User: How does a nanobody grip a site that mixes exposed loop backbone, a hydrophobic patch and scattered acidic side chains? The target comes from the bacterial ATP-dependent DNA helicase RecQ.

Target: MNSIVFIDIEVEPISNRILDIGSIKDNGSSFHSNSISGFIGFLRDTKFICGHNILNHDLKYIQKNLVDAGISQPNIIDTLFLSPLLFPTKPYHHLLKDDKLQTEELNNPLNDSIKAKDLFFDEIAAFNQTDDSLKQIFYLLLDDKKEFQSFFDYTSYKSNDSKLEMIIQNTFYSEICSQ

Starting nanobody: EVQLQASGGGLVQAGGSLRLSCAASGRTSRIRAMAWFRQAPGKEREFVTAIYFLYDEGSYTDSVKGRFTISRDNAKNTVYLEMNSLKPEDTAVYYCATWTKAVTYTEELLGEVAYWGQGTQVTVSS

In silico complex, binder last:
Amino acid sequence: MNSIVFIDIEVEPISNRILDIGSIKDNGSSFHSNSISGFIGFLRDTKFICGHNILNHDLKYIQKNLVDAGISQPNIIDTLFLSPLLFPTKPYHHLLKDDKLQTEELNNPLNDSIKAKDLFFDEIAAFNQTDDSLKQIFYLLLDDKKEFQSFFDYTSYKSNDSKLEMIIQNTFYSEICSQ
Amino acid sequence: EVQLQASGGGLVQAGGSLRLSCAASGRTSRIRAMAWFRQAPGKEREFVTAIYFLYDEGSYTDSVKGRFTISRDNAKNTVYLEMNSLKPEDTAVYYCATWTKAVTYTEELLGEVAYWGQGTQVTVSS
């Protein structure tokens, strides 16, 4: 079982001090506190850490604490990068705007971590319903990118090293040739 | 299918400096971290330092902090180990190592190495 925790971190804009941490595991356990040591304890035995824009925001505020606690190479999944890949026909609206209107919350990182969890499992479902030829193309193009590598590890999806050009041609044959 | 070539070892007097390099070839695009381990005669192989591509910074075993620096050159798929203020206790075969999947905890790194380079001997005379 690939255990996963969803996180969101609030920091003070000027000092970059961590004001609050919200997280929820796939088993429903949650953490909501500004205690970094408590958060590290909550992460124990999880395999994947997921958040929205975590690679460009949250990670930089906690990465030293992770390394100091012996968490050297965590699996990081970022729902922000997955969304345009898996929902290409959706207007790229900030999902958090719609979710904030629905939830009516004060700045509460636990609720934002729950939103990231819901989005991630929608992304998993979309990936599982994606045609296998297109999954192969995604994997061959993106498995070596830090923004996607851990997602493929989570799904256990792998593709053999195939000729990418042949796969594209076979996948889109009617669109290439019909014109 | 990653090959690692370590070089730069040699004999140096205590207090001296050496620079090791480890060049990766083959399917390098999935490499997540590169590291140096060392093994002195009669001892187990031990972690020295790693650079984690997620963090783009290194971590170090306590005995080398402040003396050793790991760095990388992404264009060449190469990591470097600058070793300064060398001590006789640093005498060992130095091995380059890499991972192609995440290994969450530092204590698991040795057992999860995906590819090893051949070692390069460092000898520090008193």
């Amino acid at each position: 079982m690939n255990s996963i925790v969803f996180i969101d971190i609030e920091v003070e804009p000027i000092s970059n001090r961590i004001l609050d941490i919200g997280s929820i595991k796939d088993n429903g356990s949650s953490f909501h506190s500004n205690s970094i040591s408590g958060f590290i304890g909550f992460l124990r035995d999880t395999k994947f850490i997921c958040g929205h824009n975590i690679l460009n925001h949250d990670l930089k505020y906690i990465q030293k604490n992770l390394v100091d606690a012996g968490i050297s190479q965590p699996n990081i999944i970022d729902t922000l990068f997955l969304s345009p890949l898996l929902f290409p026909t959706k207007p790229y609206h900030h999902l958090l705007k719609d979710d904030k209107l629905q939830t009516e919350e004060l700045n509460n990182p636990l609720n934002d971590s729950i939103k990231a969890k819901d989005l991630f499992f929608d992304e998993i479902a979309a990936f599982n319903q994606t045609d296998d030829s297109l999954k192969q193309i995604f994997y061959l193009l993106l498995d070596d990118k830090k923004e996607f590598q851990s997602f493929f590890d989570y799904t256990s999806y792998k593709s053999n090293d195939s000729k990418l050009e042949m796969i594209i041609q076979n996948t889109f044959y009617s669109e290439i040739c019909s014109q | 299918e990653v090959q690692l070539q370590a070089s730069g070892g040699g004999l140096v007097q205590a207090g001296g400096s050496l620079r090791l390099s480890c060049a990766a070839s083959g399917r390098t695009s999935r490499i997540r971290a590169m590291a140096w381990f060392r093994q002195a005669p009669g001892k187990e192989r031990e972690f020295v330092t790693a650079i984690y591509f997620l963090y783009d910074e290194g971590s170090y075993t306590d005995s080398v902090k402040g003396r050793f620096t790991i760095s990388r050159d992404n264009a060449k798929n190469t990591v470097y180990l600058e070793m300064n203020s060398l001590k006789p206790e640093d005498t060992a075969v130095y091995y380059c190592a890499t991972w192609t999947k995440a290994v969450t905890y530092t204590e698991e790194l040795l057992g999860e190495v995906a590819y090893w380079g051949q070692g390069t001997q460092v000898t520090v005379s008193s």

Expert: It needs a different chemistry for each part. In the starting model, CDR3 hydrogen-bonds to the backbone of target Gly70, Ser72 and Gln73. CDR2 covers target Leu59, Val67, Pro74 and Ile76, while CDR1 arginines pair with target Asp143 and Asp161. Numbering is sequential along each chain, not by an antibody scheme. All structures and binding effects here are computed, and none has been tested experimentally.

User: As a first step, is Leu54→Val + Glu57→Asn in the binder favourable for binding?

Expert: It is predicted to be neutral, so the start remains the running best. In CDR2, Leu54 lies against target Leu59, Pro74 and Ile76, while the shorter valine keeps only Ile76. Position 57 grazes target Gln63 either way. The lost packing has no evident net cost.

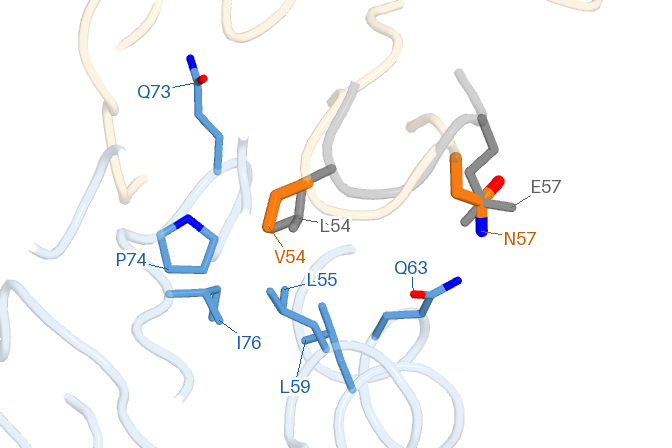
Leu54→Val + Glu57→Asn near target Leu59, Gln63, Pro74 and Ile76, with old side chains gray, new ones orange and target residues blue. Dashes in these pictures mark polar contacts in a single prediction; a bond that most other predictions lack is treated as absent in the text.

User: Does Arg30→Lys + Tyr105→Glu strengthen or weaken binding?

Expert: It is predicted to weaken it greatly. In CDR1, lysine preserves the salt bridge to target Asp143. In CDR3, Tyr105 hydrogen-bonds to the backbone of target Asp45 and rests on Ile71. Glutamate loses both interactions and puts a negative charge near Asp45, making it the likelier cause.

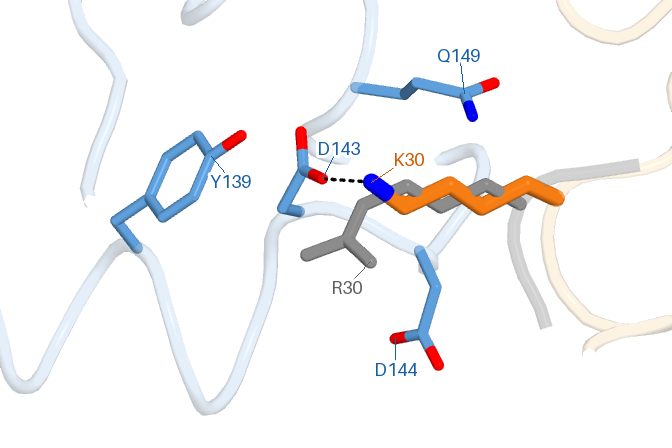
Arg30→Lys beside target Asp143 and Asp144.

User: What is the impact of Arg27→Lys + Leu54→Arg + Ala102→Met?

Expert: Predicted binding strength falls sharply. The original residues meet target Asp161, the hydrophobic patch and Asn75, respectively. The variant cannot be placed reliably, so its contacts are unknown. A charge against the patch could be costly, but no mutation is isolated.

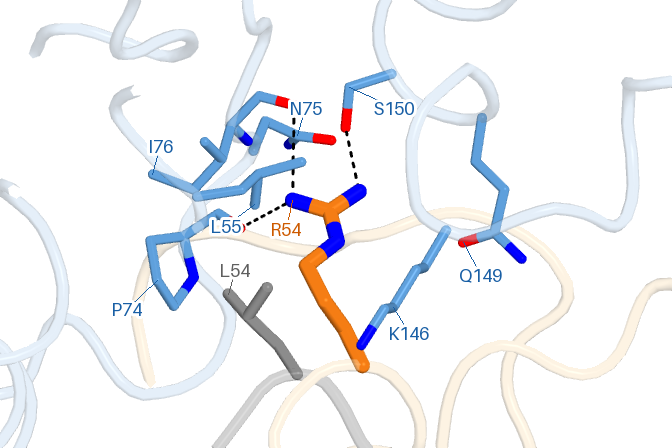
Leu54→Arg with target Leu55, Pro74, Ile76 and Lys146.

User: Would you expect Gly58→Ala to destabilise the complex?

Expert: No, modelled stability stays about the same, and the mutation is not kept. This CDR2 glycine has no lasting contact, and the added methyl only brushes target Val67. Elsewhere, binder Tyr105 gains contacts with target Leu43 and Arg44 while CDR2 loses some packing, perhaps an even trade.

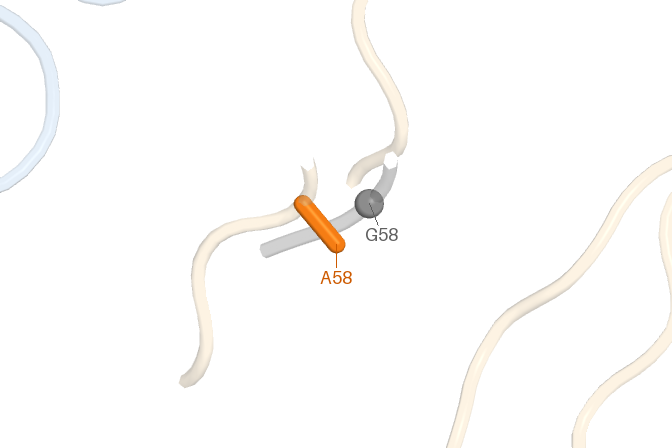
Gly58→Ala, with no target residue near enough to draw.

User: Is Ser29→Gly + Leu109→Val a gain, a loss or neutral?

Expert: A predicted loss. Position 29 in CDR1 exchanges packing against target Asp144 for a backbone hydrogen bond to Gln149. Position 109 in CDR3 loses its light touch on target Ser72, and binder Thr104 loses its backbone bond to that serine. Either a more flexible CDR1 or poorer CDR3 pairing could be responsible.

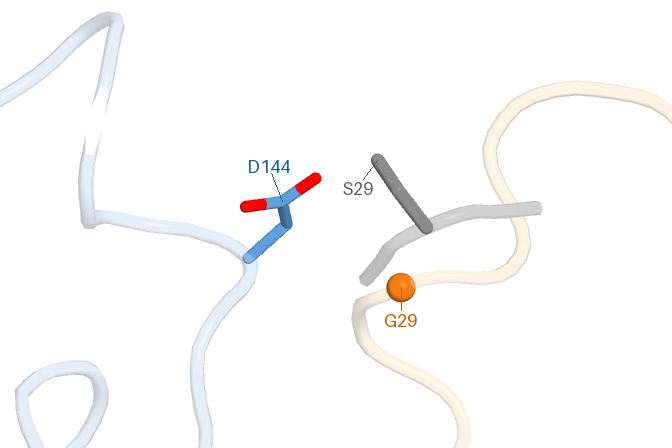
Ser29→Gly beside target Asp144.

User: Is Tyr52→Ile + Trp99→Phe + Tyr105→Leu favourable?

Expert: No, it is predicted to be strongly unfavourable. Beforehand, Tyr52 in CDR2 touches target Ser72, Tyr105 holds target Asp45 and Ile71, and Trp99 in CDR3 has no stable contact. No dependable bound arrangement emerges afterwards. Leucine cannot supply Tyr105's side-chain hydrogen bond, though the other mutations may also matter.

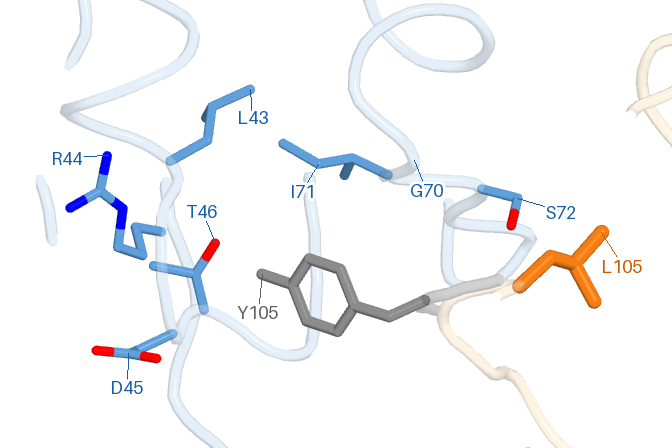
Tyr105→Leu with target Leu43, Arg44, Asp45 and Ile71.

User: Does Tyr105→Ile alone strengthen or weaken binding?

Expert: It greatly weakens predicted binding. Isoleucine nestles against target Ile40, Leu43, Arg44 and Ile71, but the bond to the Asp45 backbone disappears, as does binder Thr104's backbone bond to target Ser72. Hydrophobic contact apparently cannot replace a ring tipped with a hydroxyl, which also fits the glutamate and leucine variants.

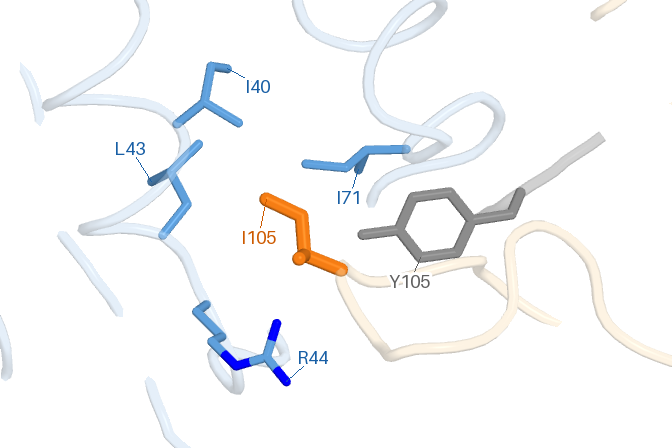
Tyr105→Ile with target Ile40, Leu43, Arg44 and Ile71, the old binder laid onto the new pose.

User: How does Arg30→Lys + Ala33→Ser + Glu57→Leu affect binding strength?

Expert: Predicted strength increases, and this becomes the running best. Lys30 keeps the salt bridge to target Asp143. In CDR1, Ser33 hydrogen-bonds to target Gln73, which alanine hardly reaches. Where glutamate skims target Gln63, Leu57 packs against Gln63 and Lys64, whose carbon stems can suit a nonpolar partner. Both new interactions plausibly help, but their shares are unknown.

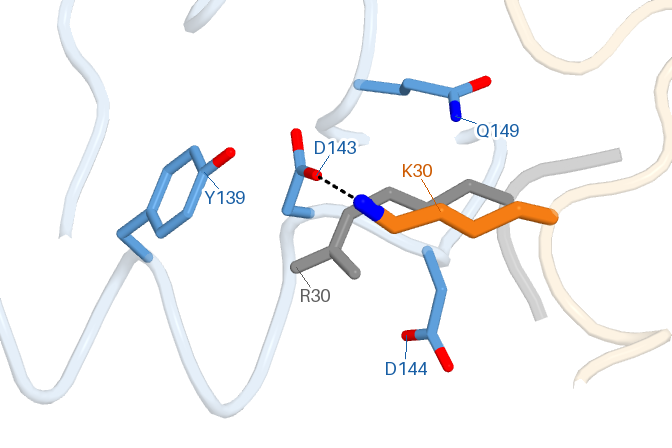
Arg30→Lys with target Tyr139, Asp143, Asp144 and Gln149.

User: Would Tyr52→His + Leu54→Ile destabilise that complex?

Expert: Yes, it is expected to be less stable. Position 52 moves from target Val67 and Ser72 to Gln73, and position 54 leaves target Leu59 and Ile76 for Lys146. Binder Tyr55 also loses target Leu66 and Val67, suggesting that CDR2 covers the hydrophobic surface less well.

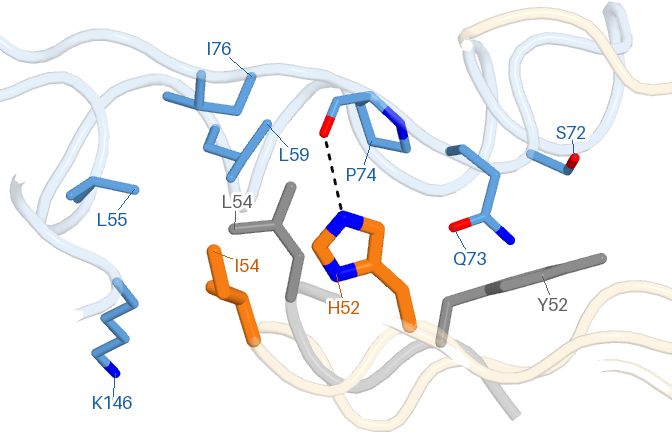
Tyr52→His + Leu54→Ile near target Leu59, Ser72, Gln73, Ile76 and Lys146.

User: How would you label Lys30→Arg + Leu57→Val + Glu112→Leu?

Expert: A loss in predicted binding. Arg30 keeps the salt bridge to target Asp143 and adds Asp153, but Val57 loses leucine's packing against target Gln63 and Lys64. Position 112 in CDR3 has no steady partner in either form. Reach at 57 may matter more than extra charge pairing, though this step cannot separate them.

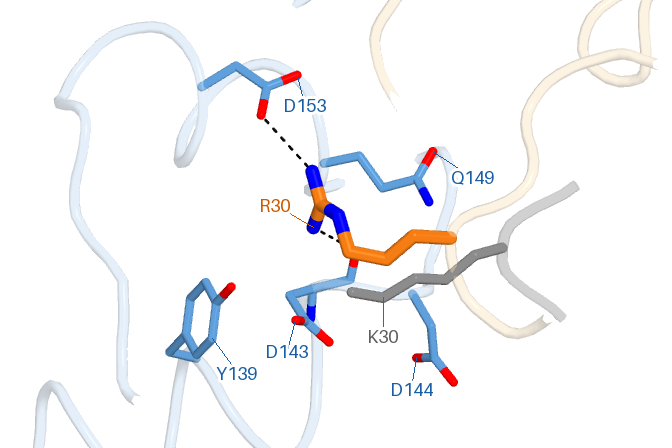
Lys30→Arg with target Asp143, Asp144 and Asp153.

User: Is Leu54→Phe a favourable mutation?

Expert: No, the prediction is strongly unfavourable. Leucine contacts target Leu59 and Ile76, whereas the ring lies against Lys146. In CDR3, Val103 loses its backbone bond to target Gln73 while Thr104 gains one. The bulkier side chain seems to fit poorly and rearrange contacts beyond its own loop.

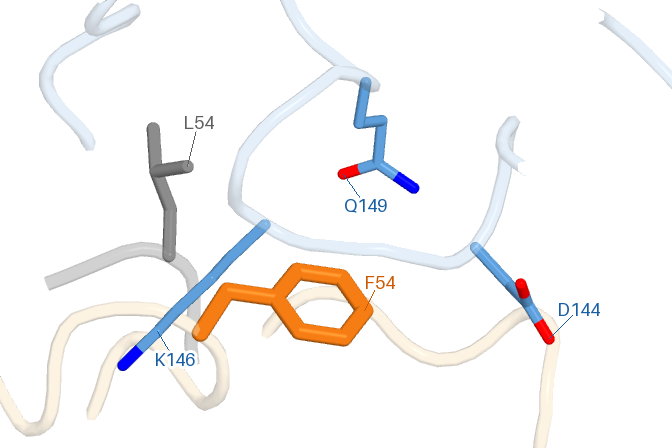
Leu54→Phe with target Asp144, Lys146 and Gln149, the old binder laid onto the new pose.

User: Does Trp99→Ile strengthen or weaken binding?

Expert: It is predicted to strengthen it, and joins the running best. Both side chains merely graze target Gln73, so direct contacts do not explain this. A smaller residue may let the loops settle differently: binder Tyr52 gains target Pro74, and binder Leu54 gains target Lys146 and Gln149. Meanwhile, binder Ser29 lets go of target Asp144 and binder Lys30 loses its salt bridge to Asp143, so those contacts look dispensable.

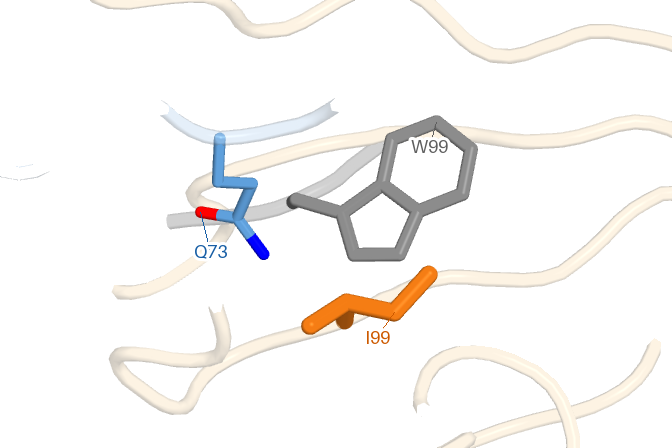
Trp99→Ile beside target Gln73.

User: What is the impact of Leu54→Pro + Val103→Leu?

Expert: Computed binding strength increases, and both are carried forward. Proline only skims target Lys146 and Gln149, where leucine packs. In CDR3, Leu103 keeps the backbone bond to target Asn75 but gives up valine's packing against Gln73. Binder Tyr52 gains a hydrogen bond to the backbone of target Pro74. Proline may hold CDR2 in a useful shape, although neither mutation can be credited alone.

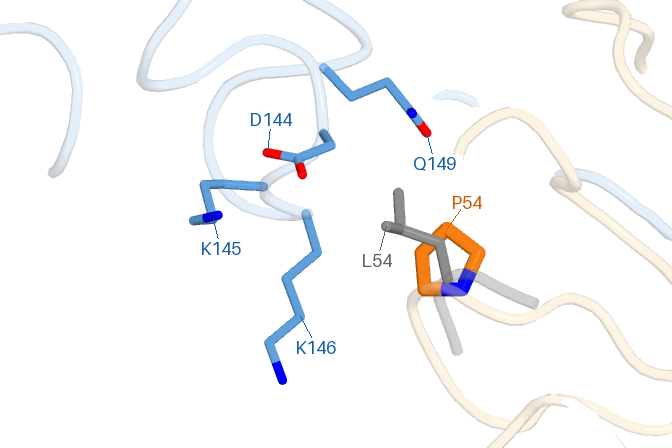
Leu54→Pro with target Asp144, Lys145, Lys146 and Gln149.

User: Would you expect Arg32→Tyr + Pro54→Phe + Gly58→Glu to destabilise the complex?

Expert: Yes, severely, according to the prediction. In CDR1, Tyr32 contacts target Gln73 and Gln149 but lacks arginine's salt bridge to Asp153. Phe54 packs widely, including on target Leu55, Leu59 and Ile76, while Glu58 finds no steady partner. The binder shifts, and its Ser33 and Tyr52 lose their hydrogen bonds. As with the earlier phenylalanine, bulk at 54 may disturb neighbouring interactions.

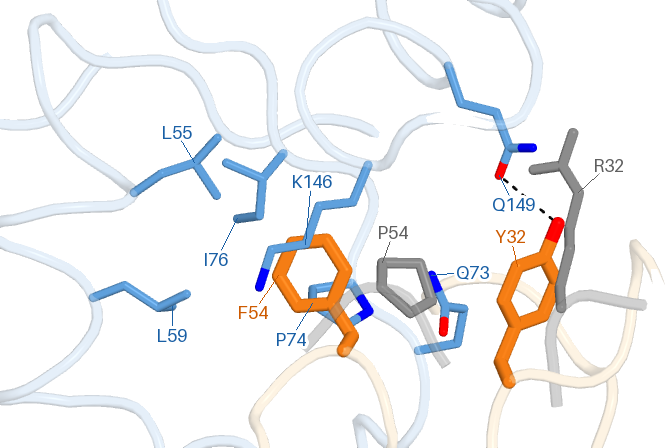
Pro54→Phe + Arg32→Tyr near target Leu55, Leu59, Gln73, Ile76 and Gln149.

User: Is Arg32→Tyr + Ile99→Trp a gain, a loss or neutral?

Expert: A predicted loss. Tyr32 still lies against target Gln149, but replaces the salt bridge to Asp153 with packing and a hydrogen bond. Trp99 loses the faint contact with target Gln73, and binder Lys101 loses its backbone bond there. This step reverses a mutation that helps on its own, so tyrosine need not be the cause.

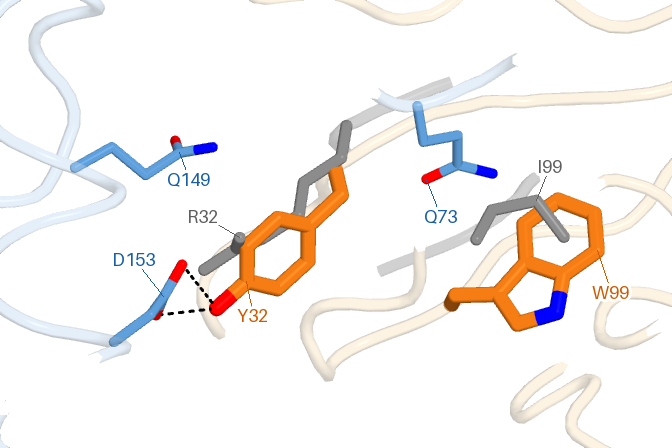
Arg32→Tyr + Ile99→Trp with target Gln73, Gln149 and Asp153.

User: Is Leu57→Thr + Leu103→His favourable?

Expert: No, it is computed to be highly unfavourable. Leu57 now covers target Gln63, Val67 and Pro74, while the shorter, polar threonine makes only glancing contact. His103 loses the backbone bond to target Asn75. Either could hurt, though the lost packing echoes valine at 57.

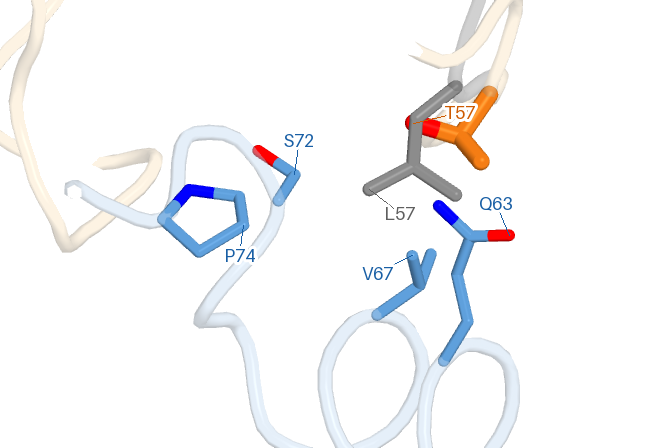
Leu57→Thr with target Gln63, Val67, Ser72 and Pro74.

User: Does Lys101→Gly + Leu103→Val + Glu112→Gly strengthen or weaken binding?

Expert: Neither; predicted binding stays about the same, and the running best stands. Gly101 keeps the backbone bond to target Gln73, Val103 bonds through its backbone to target Gln73 instead of Asn75, and position 112 still has no lasting contact. This stretch of CDR3 seems to work largely through its main chain.

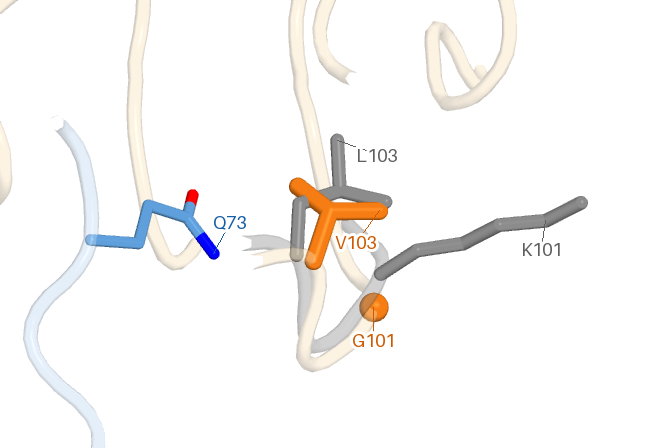
Leu103→Val + Lys101→Gly beside target Gln73.

User: Which design is best overall?

Expert: The one carrying Arg30→Lys + Ala33→Ser + Leu54→Pro + Glu57→Leu + Trp99→Ile + Val103→Leu. It is predicted to bind far better than the start, with a confidently modelled interface.

Final nanobody: EVQLQASGGGLVQAGGSLRLSCAASGRTSKIRSMAWFRQAPGKEREFVTAIYFPYDLGSYTDSVKGRFTISRDNAKNTVYLEMNSLKPEDTAVYYCATITKALTYTEELLGEVAYWGQGTQVTVSS

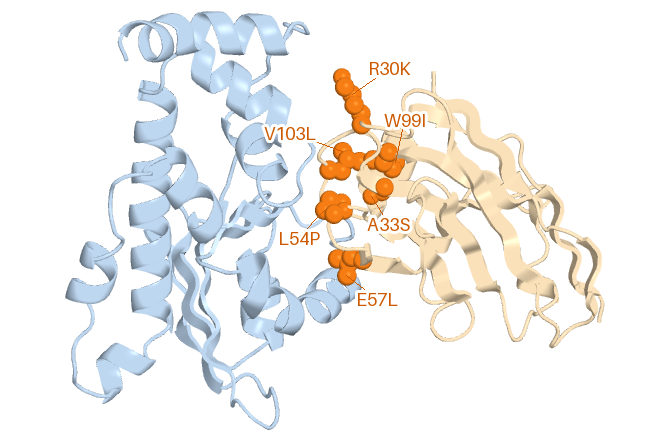
The whole final complex, with the target pale blue, the binder pale orange and side chains that differ from the start as orange spheres.

User: What does this target want from a binder?

Expert: The predictions favour a CDR3 whose backbone, at positions 101 to 106, follows the target from Gly70 to Asn75, with Tyr105 reaching target Asp45 and Ile71. In CDR2, they favour Tyr52 bonding to the backbone of target Pro74, Tyr55 on the hydrophobic patch, compact proline at 54 and a nonpolar residue with leucine's reach at 57. Around these, binder Ser33 bonds to target Gln73, while binder Arg32 and framework Lys65 pair with target Asp153 and Asp68. Isoleucine is preferred to tryptophan at 99, despite little direct contact.

The clearest things to avoid are replacing Tyr105 and putting phenylalanine at 54. Shortening Leu57 or removing the charge at 32 also looks risky, though that evidence comes only from combined mutations.